Side-chain swaps in a minibinder against an archaeal BPL/LPL domain

The target was an archaeal BPL/LPL catalytic domain-containing protein: MKTMSLRVLFFEKPENPYFNLAFEEALARACSIEEKCFVLRVWRNRKAIVVGYLRNVSDEVHVSLAKTRNIPIVRRFTGGGAVYHDMGNLNYTLVIKDSRIKKTIDHAYMYILNGILTALKNLGLNPETRNVNDVVINGWKISGVAASLRWNTIFLHGSLLINADLKTLYEVLIIPPKNQPYKNIDPVKYRVNNLSTIVGRRISFWEIVNLIIDGFSETLGLEPVFDKPTSLEVELAEKLYLGRYMRSQWNLQRKSISEFKLLEREICEVLSKSKRQ

The starting binder had 64 residues: SKKERAKEILEKEFGKYGDILEDIRFTFAEGTEEEVKDAVSNLLEASNEFTKEDRKFLEDYIKS

Computed backbone of the complex, before any changes:
């Protein structure tokens, strides 16, 4: 029986949220050409507002205030509502490809939620889920998750509030968003808190990182191995960053431009060449 | 309409996933025809659980 491991990447550029989000898509794309792929990334943005793939920025964000406070607005390739990131907010990303795993969204959520729930239980807490993908403790949301199954690959990422600036969060986000498409959302979705406040003590960032690694290792039945980004992952991230993620047409305007189509061809060529290697 | 039926098929399959359901509803209400078709294409790949009839309908919708 061949040994399988969970690649753990503590790889971040906190001062460049545009690159950090480009790297998220780079991970999904690189994983898509493997037969088997299990990656856990832990990372942070120093300060950013991250908007979902198809959301109108002006419905989700007080844009004038974000600009005045020098808070970048970055669009991600996954759906869902806007989130606020700072150094008190830990992001976790799980990328899975394995022919033995059902690629349905239901199974994708089960893997990422079980990993995070296990981590929080091992901290002595009693987490639950609300709204399918919100993690709640004592009536407070402390984490949300978004997913993609594009490129025949399971990709999920979430943010965990450890000691984030909640005042700035509530000031810069429009809560609830304008033109909200659903009714009957459990209001806990907008009722966020920090893990450190709920526990009643300071929680070291690395204490949580280690619990998250252990939670995902247990959930997946895989030994964690720290690794560095591959040359393919870096090349993809750089192309995605320059061609899309740093551009206002992507981040602010939801515009399809010819440069994005050219970029997609370039990404596909890189992947095809690497698959043949 | 064909668009409304496509939306209904996707909402049935993905309805319990709040962020995905929200993106379906938002995209169908506010998206361009190209954005809607792109979303249908991506979500069609996101489940092995579509019936043969529903998969065929969504595939035809993307091409129309």
């Amino acid at each position: 029986m061949k040994t399988m491991s969970l690649r753990v990447l503590f790889f971040e550029k906190p001062e460049n949220p545009y690159f950090n989000l480009a790297f998220e898509e780079a991970l999904a794309r690189a994983c898509s050409i493997e037969e088997k792929c299990f990656v856990l990334r832990v990372w942070r943005n120093r300060k950013a507002i991250v908007v979902g793939y198809l959301r109108n920025v002006s419905d989700e964000v007080h844009v004038s205030l974000a600009k005045t406070r020098n808070i970048p607005i970055v669009r991600r390739f996954t759906g869902g509502g806007a989130v606020y990131h700072d150094m008190g907010n830990l992001n976790y990303t799980l990328v899975i490809k394995d022919s033995r795993i059902k690629k349905t969204i239901d199974h994708a959520y089960m893997y990422i939620l079980n990993g995070i729930l296990t981590a929080l239980k091992n901290l002595g807490l009693n987490p639950e889920t609300r709204n399918v993908n919100d993690v709640v403790i004592n009536g407070w949301k402390i984490s949300g998750v978004a997913a993609s199954l594009r490129w025949n690959t399971i990709f999920l990422h979430g943010s965990l509030l450890i000691n984030a600036d909640l005042k700035t969060l509530y000031e810069v986000l429009i809560i609830p968003p304008k033109n909200q498409p659903y009714k009957n959302i459990d209001p806990v979705k907008y009722r966020v808190n920090n893990l450190s406040t709920i526990v009643g003590r300071r929680i070291s960032f690395w204490e949580i990182v280690n619990l998250i690694i252990d939670g995902f290792s247990e959930t997946l039945g895989l030994e964690p191995v720290f690794d560095k980004p591959t040359s393919l992952e870096v090349e993809l991230a750089e192309k995605l960053y320059l061609g899309r993620y740093m551009r206002s047409q992507w981040n602010l305007q939801r515009k399809s431009i010819s440069e994005f189509k050219l970029l997609e061809r370039e990404i596909c060529e890189v992947l095809s060449k690497s698959k043949r290697q | 309409s064909k668009k409304e039926r496509a939306k209904e098929i996707l909402e049935k399959e993905f309805g319990k996933y709040g962020d995905i359901l929200e993106d379906i509803r938002f995209t169908f209400a506010e998206g361009t025809e190209e954005e809607v078709k792109d979303a249908v294409s991506n979500l069609l790949e996101a489940s092995n659980e579509f019936t043969k009839e529903d998969r065929k309908f969504l595939e035809d919708y993307i091409k129309s």

The site was mostly loops. The binder's second helix lay against target Leu54, Arg55, Gly79, Gly80, Pro181 and Tyr182. The loop before it met target Ile105 and Asp106, and the third helix reached target Leu149, Arg150 and Arg254. All structures and binding outcomes here were computed, with no experiment behind them. Each variant was built on the best design so far, called the template.

1. Binder aspartate 23, in the second helix, was changed to serine. It had formed a salt bridge with target Arg55, touched Gly79 and hydrogen-bonded to the Gly80 backbone. With this swap, the binder was predicted to grip worse, and the template stayed. No reliable pose emerged, but a short, neutral serine presumably could not replace the carboxylate.

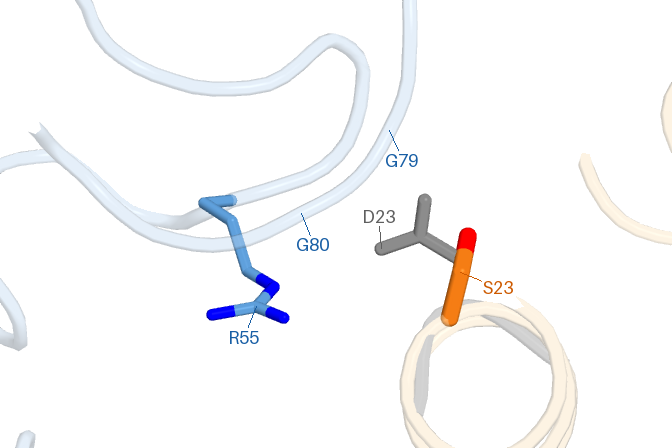
Aspartate 23 (gray) to serine (orange), with the variant laid onto the earlier pose and target Arg55, Gly79 and Gly80 in blue. Throughout, dashed lines are the polar contacts of just the one model drawn; only those that persist from model to model count as bonds in the text.

2. Binder glutamate 22 went to tryptophan, and alanine 46 to isoleucine. Glu22, in the second helix, had paired with target Arg55 and leaned on Pro181 and Tyr182, while Ala46, in the third, had touched target Leu149. The variant's predicted grip was no tighter or looser than before, so neither swap was kept. Trp22 added target Pro177, Gln180 and Ile185, and Ile46 still met target Leu149. The extra surface may have been offset by losing the salt bridge and the contacts of binder Phe14 and Ile20 with target Ile105.

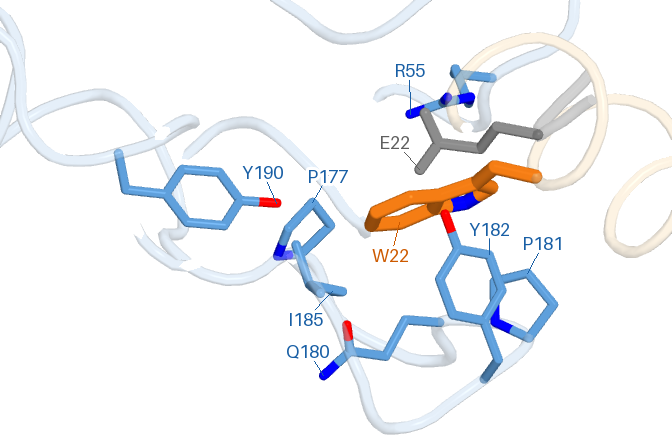
Glutamate 22 to tryptophan, with target Arg55, Pro177, Gln180, Pro181, Tyr182 and Ile185.

3. Binder phenylalanine 26, which rested against target Leu54, Arg55 and Asn56 from the second helix, was changed to arginine. Binding was expected to increase, and this variant became the template. Arg26 formed a salt bridge with target Asp59, hydrogen-bonded to the Lys178 backbone and lay along Arg55 and Pro181. Those polar bonds, unavailable to phenylalanine, probably outweighed the nearby positive charge of target Arg55.

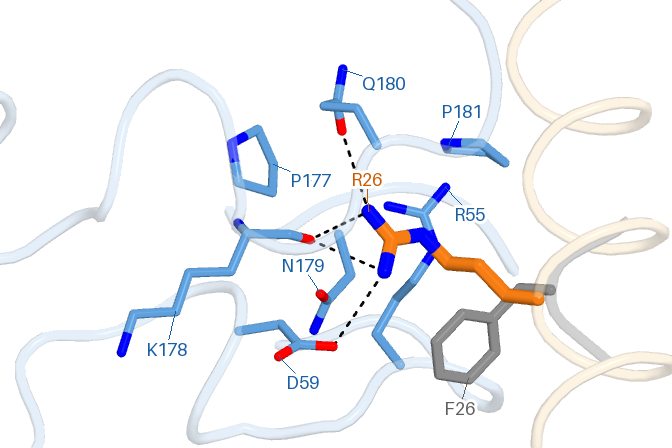
Phenylalanine 26 to arginine, with target Arg55, Asp59, Lys178 and Pro181.

4. Binder aspartate 23 went to glutamate. In this template it had touched target Leu54 and bonded to Arg55 and the Gly80 backbone. The binder bearing this swap was predicted to stick worse than the template and was set aside. Glu23 kept the salt bridge and touched target Gly79, but lost the backbone hydrogen bond. Charge alone seemed insufficient, the extra methylene probably misplacing the carboxylate.

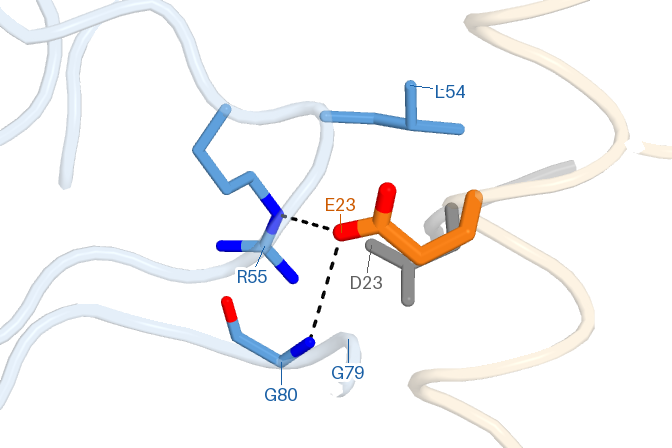
Aspartate 23 to glutamate, with target Leu54, Arg55, Gly79 and Gly80.

5. Binder glycine 18 went to proline, and asparagine 42 to tyrosine. The Gly18 backbone, early in the second helix, had hydrogen-bonded to target Tyr182, and Asn42, in the third, had contacted target Arg150. With both swaps, the binder was predicted to grip far better, and it became the template. Pro18 traded the hydrogen bond for contact with target Asn131 and Val132. Tyr42 settled against target Tyr53, Leu54 and Arg150 and hydrogen-bonded to the Phe77 and Gly79 backbones. The ring may have filled empty space while proline steadied the helix, but their contributions could not be separated.

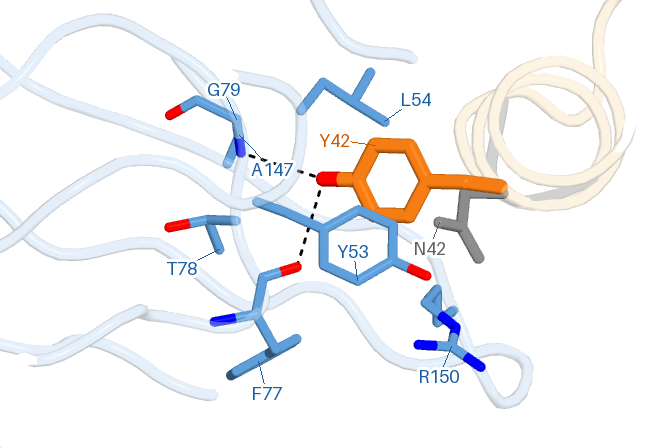
Asparagine 42 to tyrosine, with the old binder laid onto the new pose beside target Tyr53, Leu54, Phe77, Gly79 and Arg150.

6. Binder threonine 27, which only grazed target Leu54 and Arg254 from the second helix, was changed to isoleucine. The variant's modelled grip was looser than before, so threonine stayed. Ile27 pressed against target Leu54, but binder Asp23 lost its bond to target Gly80, and binder Arg26 its salt bridge to target Asp59. The added bulk probably nudged these neighbours out of position.

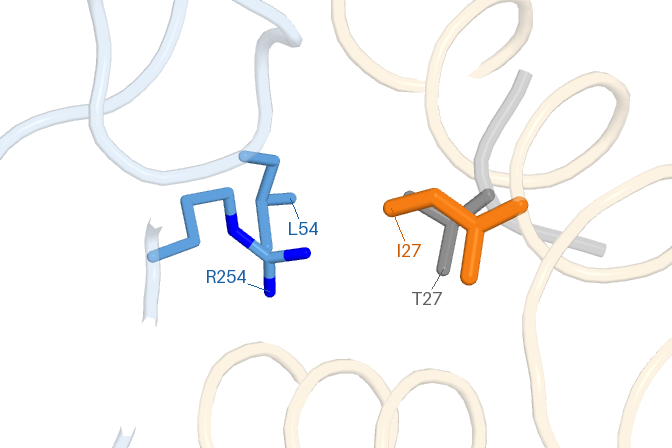
Threonine 27 to isoleucine, with target Leu54 and Arg254.

7. The swap of binder aspartate 23 to serine recurred on the current template, where the aspartate still engaged target Leu54, Arg55 and Gly80. Binding was expected to fall far below that of the template, which was retained. Ser23 touched target Leu54 and hydrogen-bonded to Arg55, but made neither the salt bridge nor the Gly80 bond. Taken with the glutamate result, this suggested that both the charge and the length of aspartate mattered.

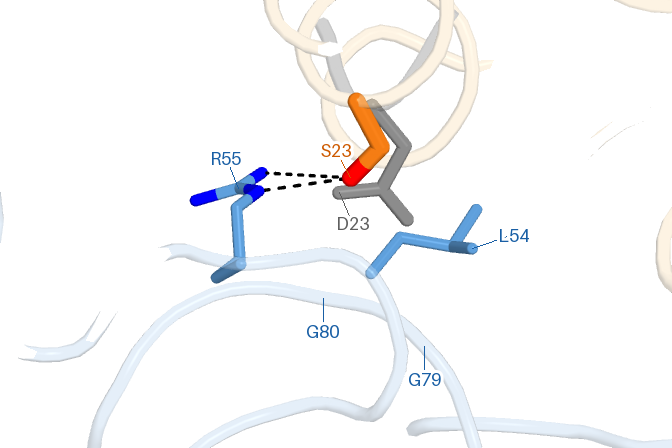
Aspartate 23 to serine, with target Leu54, Arg55, Gly79 and Gly80.

8. Binder glutamate 45 went to alanine, and asparagine 48 to leucine. Glu45, in the third helix, had lain against target Arg150 in a salt bridge, and Asn48, in the following loop, had hydrogen-bonded to the target's Lys103 backbone. The binder bearing both was predicted to stick far worse than the template and was dropped. It could not be placed with confidence. Neither new side chain could make those polar bonds, so either loss might have been responsible.

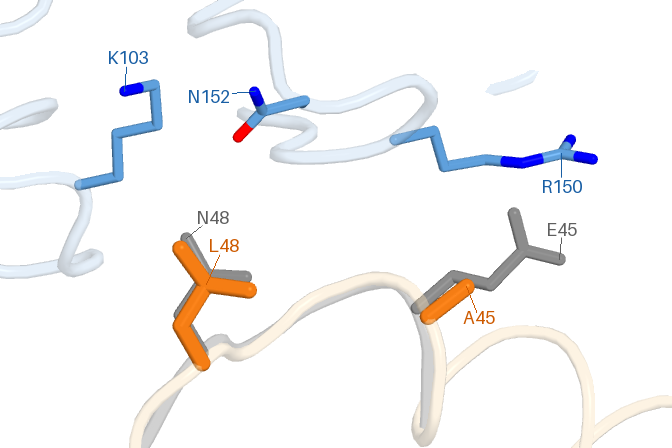
Glutamate 45 to alanine and asparagine 48 to leucine, laid onto the earlier pose beside target Lys103, Arg150 and Asn152.

9. Binder tyrosine 17, in the loop before the second helix, was changed to arginine. It had nestled among target Ile105, Asp106, Tyr109 and Val132, hydrogen-bonding to Asp106. With arginine, the binder was predicted to grip far worse, so tyrosine stayed. Arg17 kept most of those neighbours and hydrogen-bonded to target Tyr109, but left Asp106, which also lost its salt bridge with binder Lys16. This largely hydrophobic patch probably suited a ring better than a flexible, charged chain.

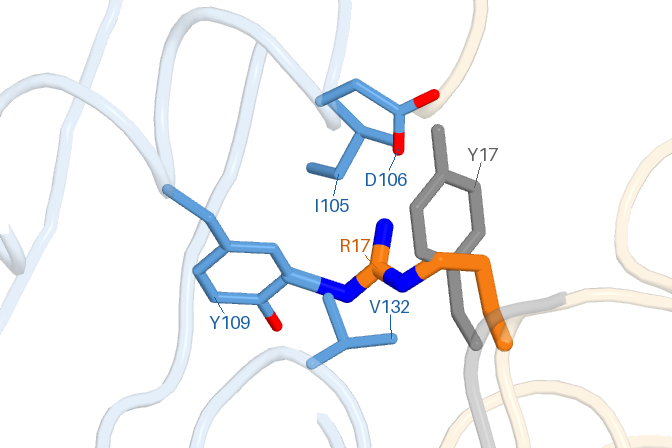
Tyrosine 17 to arginine, with target Ile105, Asp106, Tyr109 and Val132.

10. Binder glutamate 30 went to serine, and tyrosine 42 to tryptophan. Glu30, in the second helix, had hydrogen-bonded to target Asn56 and touched Asn179, close to the like-charged Asp59. Tyr42 had sat against target Tyr53, Leu54 and Arg150, bonding to Phe77 and Gly79. The variant's computed grip was about the same as before, and the template stood. Ser30 only brushed target Asn56, while Trp42 kept the ring contacts and the bond to target Phe77, and lay against Thr78 and Gly79. Another large aromatic seemed acceptable, though the swaps could have offset each other.

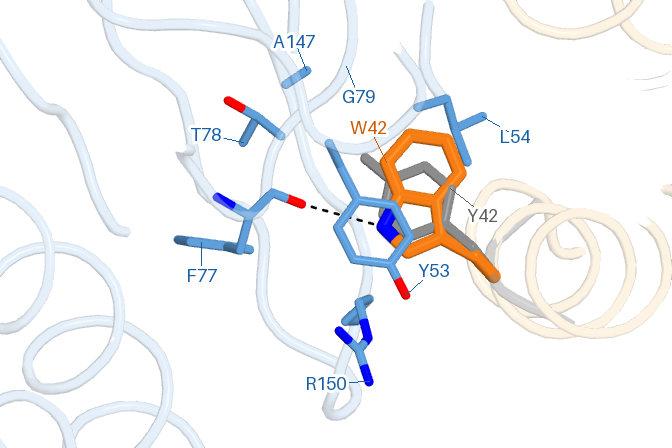
Tyrosine 42 to tryptophan, with target Tyr53, Leu54, Phe77, Thr78, Gly79 and Arg150.

11. Binder arginine 25, lying against target Pro181 and Tyr182 from the second helix, was changed to valine. Binding was expected to stay level with the template, and the swap was not carried forward. Val25 still met target Pro181, and binder Leu21 picked up target Tyr182. Modest nonpolar contact was apparently enough here.

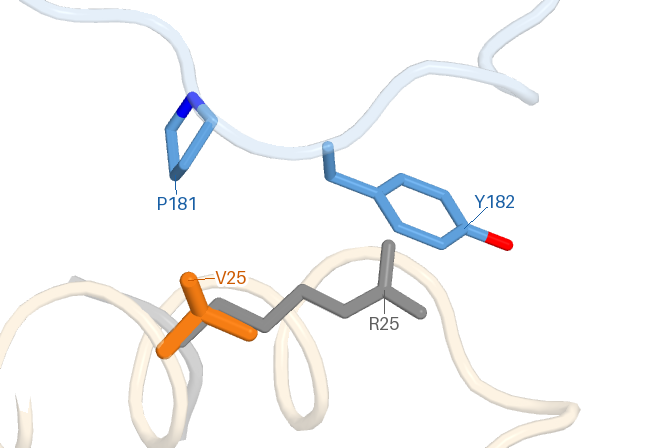
Arginine 25 to valine, with target Pro181 and Tyr182.

12. Binder glutamate 34, in the third helix and scarcely reaching target Ser256, went to serine. The binder bearing this swap was predicted to stick as well as the template, which remained in place. Ser34 made no lasting target contact, and binder Asp38 lost its salt bridge to target Arg254. That bridge had also vanished without apparent cost in the previous variant, suggesting that it contributed little.

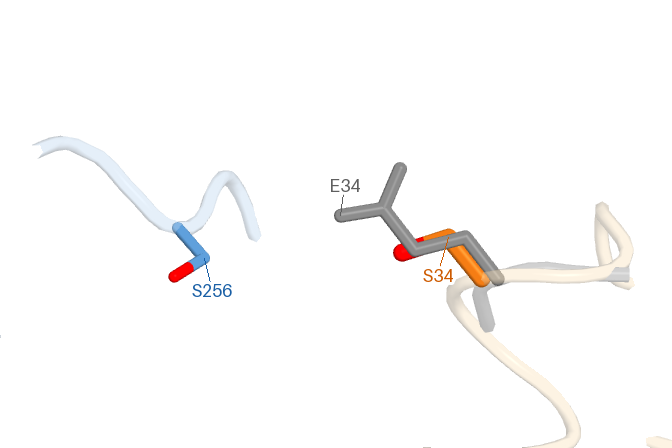
Glutamate 34 to serine, with target Ser256.

13. Binder alanine 46, by now only skimming target Ile105 and Leu149, was changed to glutamate. With this swap, the binder was predicted to grip better, and it became the template. Glu46 lay against target Ser148 and hydrogen-bonded to it and to the Leu149 backbone, although binder Phe14 and Glu49 lost touch with target Ile105 and Thr104, respectively. The gain probably came from the hydrogen bonds, since isoleucine here had brought none, albeit alongside another swap.

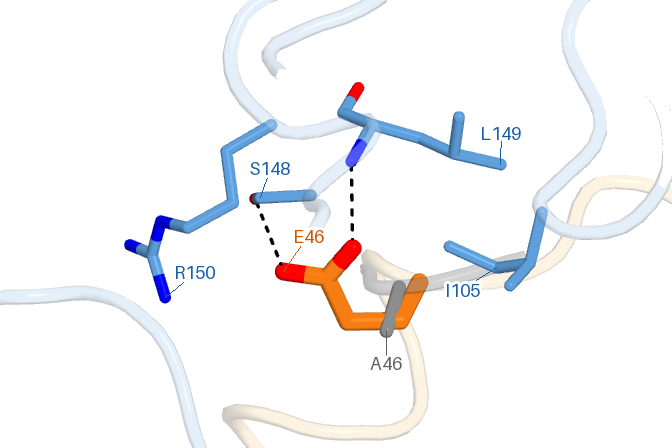
Alanine 46 to glutamate, with target Ile105, Ser148, Leu149 and Arg150.

14. Binder glutamate 45 went to alanine, this time alone. In this template it had rested against target Arg150 without a salt bridge. The variant's predicted grip was far looser than before, and glutamate stayed. The binder adopted a different pose, with Ala45 just grazing target Ile105, Tyr109 and Ala147. The long acidic side chain beside target Arg150 may have helped orient the binder, and its loss could also explain the result for variant 8.

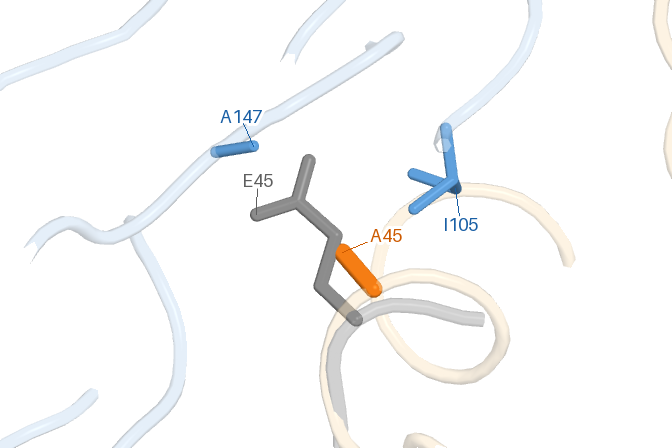
Glutamate 45 to alanine, with the old binder laid onto the new pose beside target Ile105 and Ala147.

The best design overall was variant 13: SKKERAKEILEKEFGKYPDILEDIRRTFAEGTEEEVKDAVSYLLEESNEFTKEDRKFLEDYIKS

It carried glycine 18 to proline, phenylalanine 26 to arginine, asparagine 42 to tyrosine and alanine 46 to glutamate. Its interface was modelled with confidence, and its predicted binding was far better than that of the starting design.

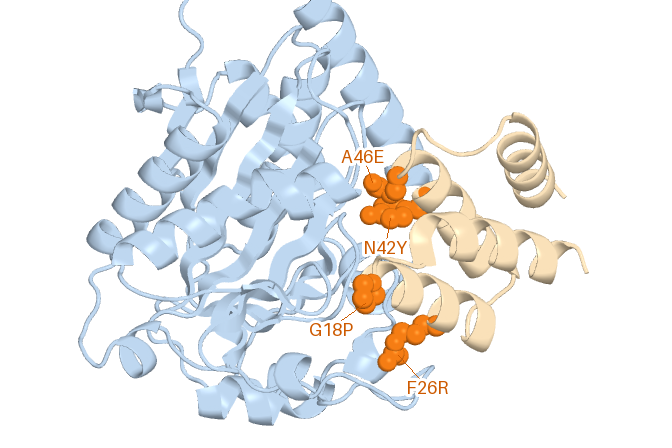
The final complex, with the target pale blue, the binder pale orange and the side chains that differ from the start as orange spheres.

The predictions favored keeping three inherited binder residues: aromatic Tyr17 on the patch around target Ile105 and Asp106, short acidic Asp23 between target Arg55 and Gly80, and Glu45 beside target Arg150. They also favored side chains able to hydrogen-bond to the target's backbone, namely arginine at 26, reaching target Lys178 while pairing with Asp59, and glutamate at 46, reaching target Leu149 beside Ser148. A large aromatic at 42, against target Tyr53 and Leu54, was favored together with proline at 18. Binder positions 25 and 34 tolerated smaller residues. The changes to avoid were altering the length or charge of Asp23, putting arginine at 17, trimming Glu45 to alanine, and adding hydrophobic bulk at 27 at the expense of neighbouring polar bonds.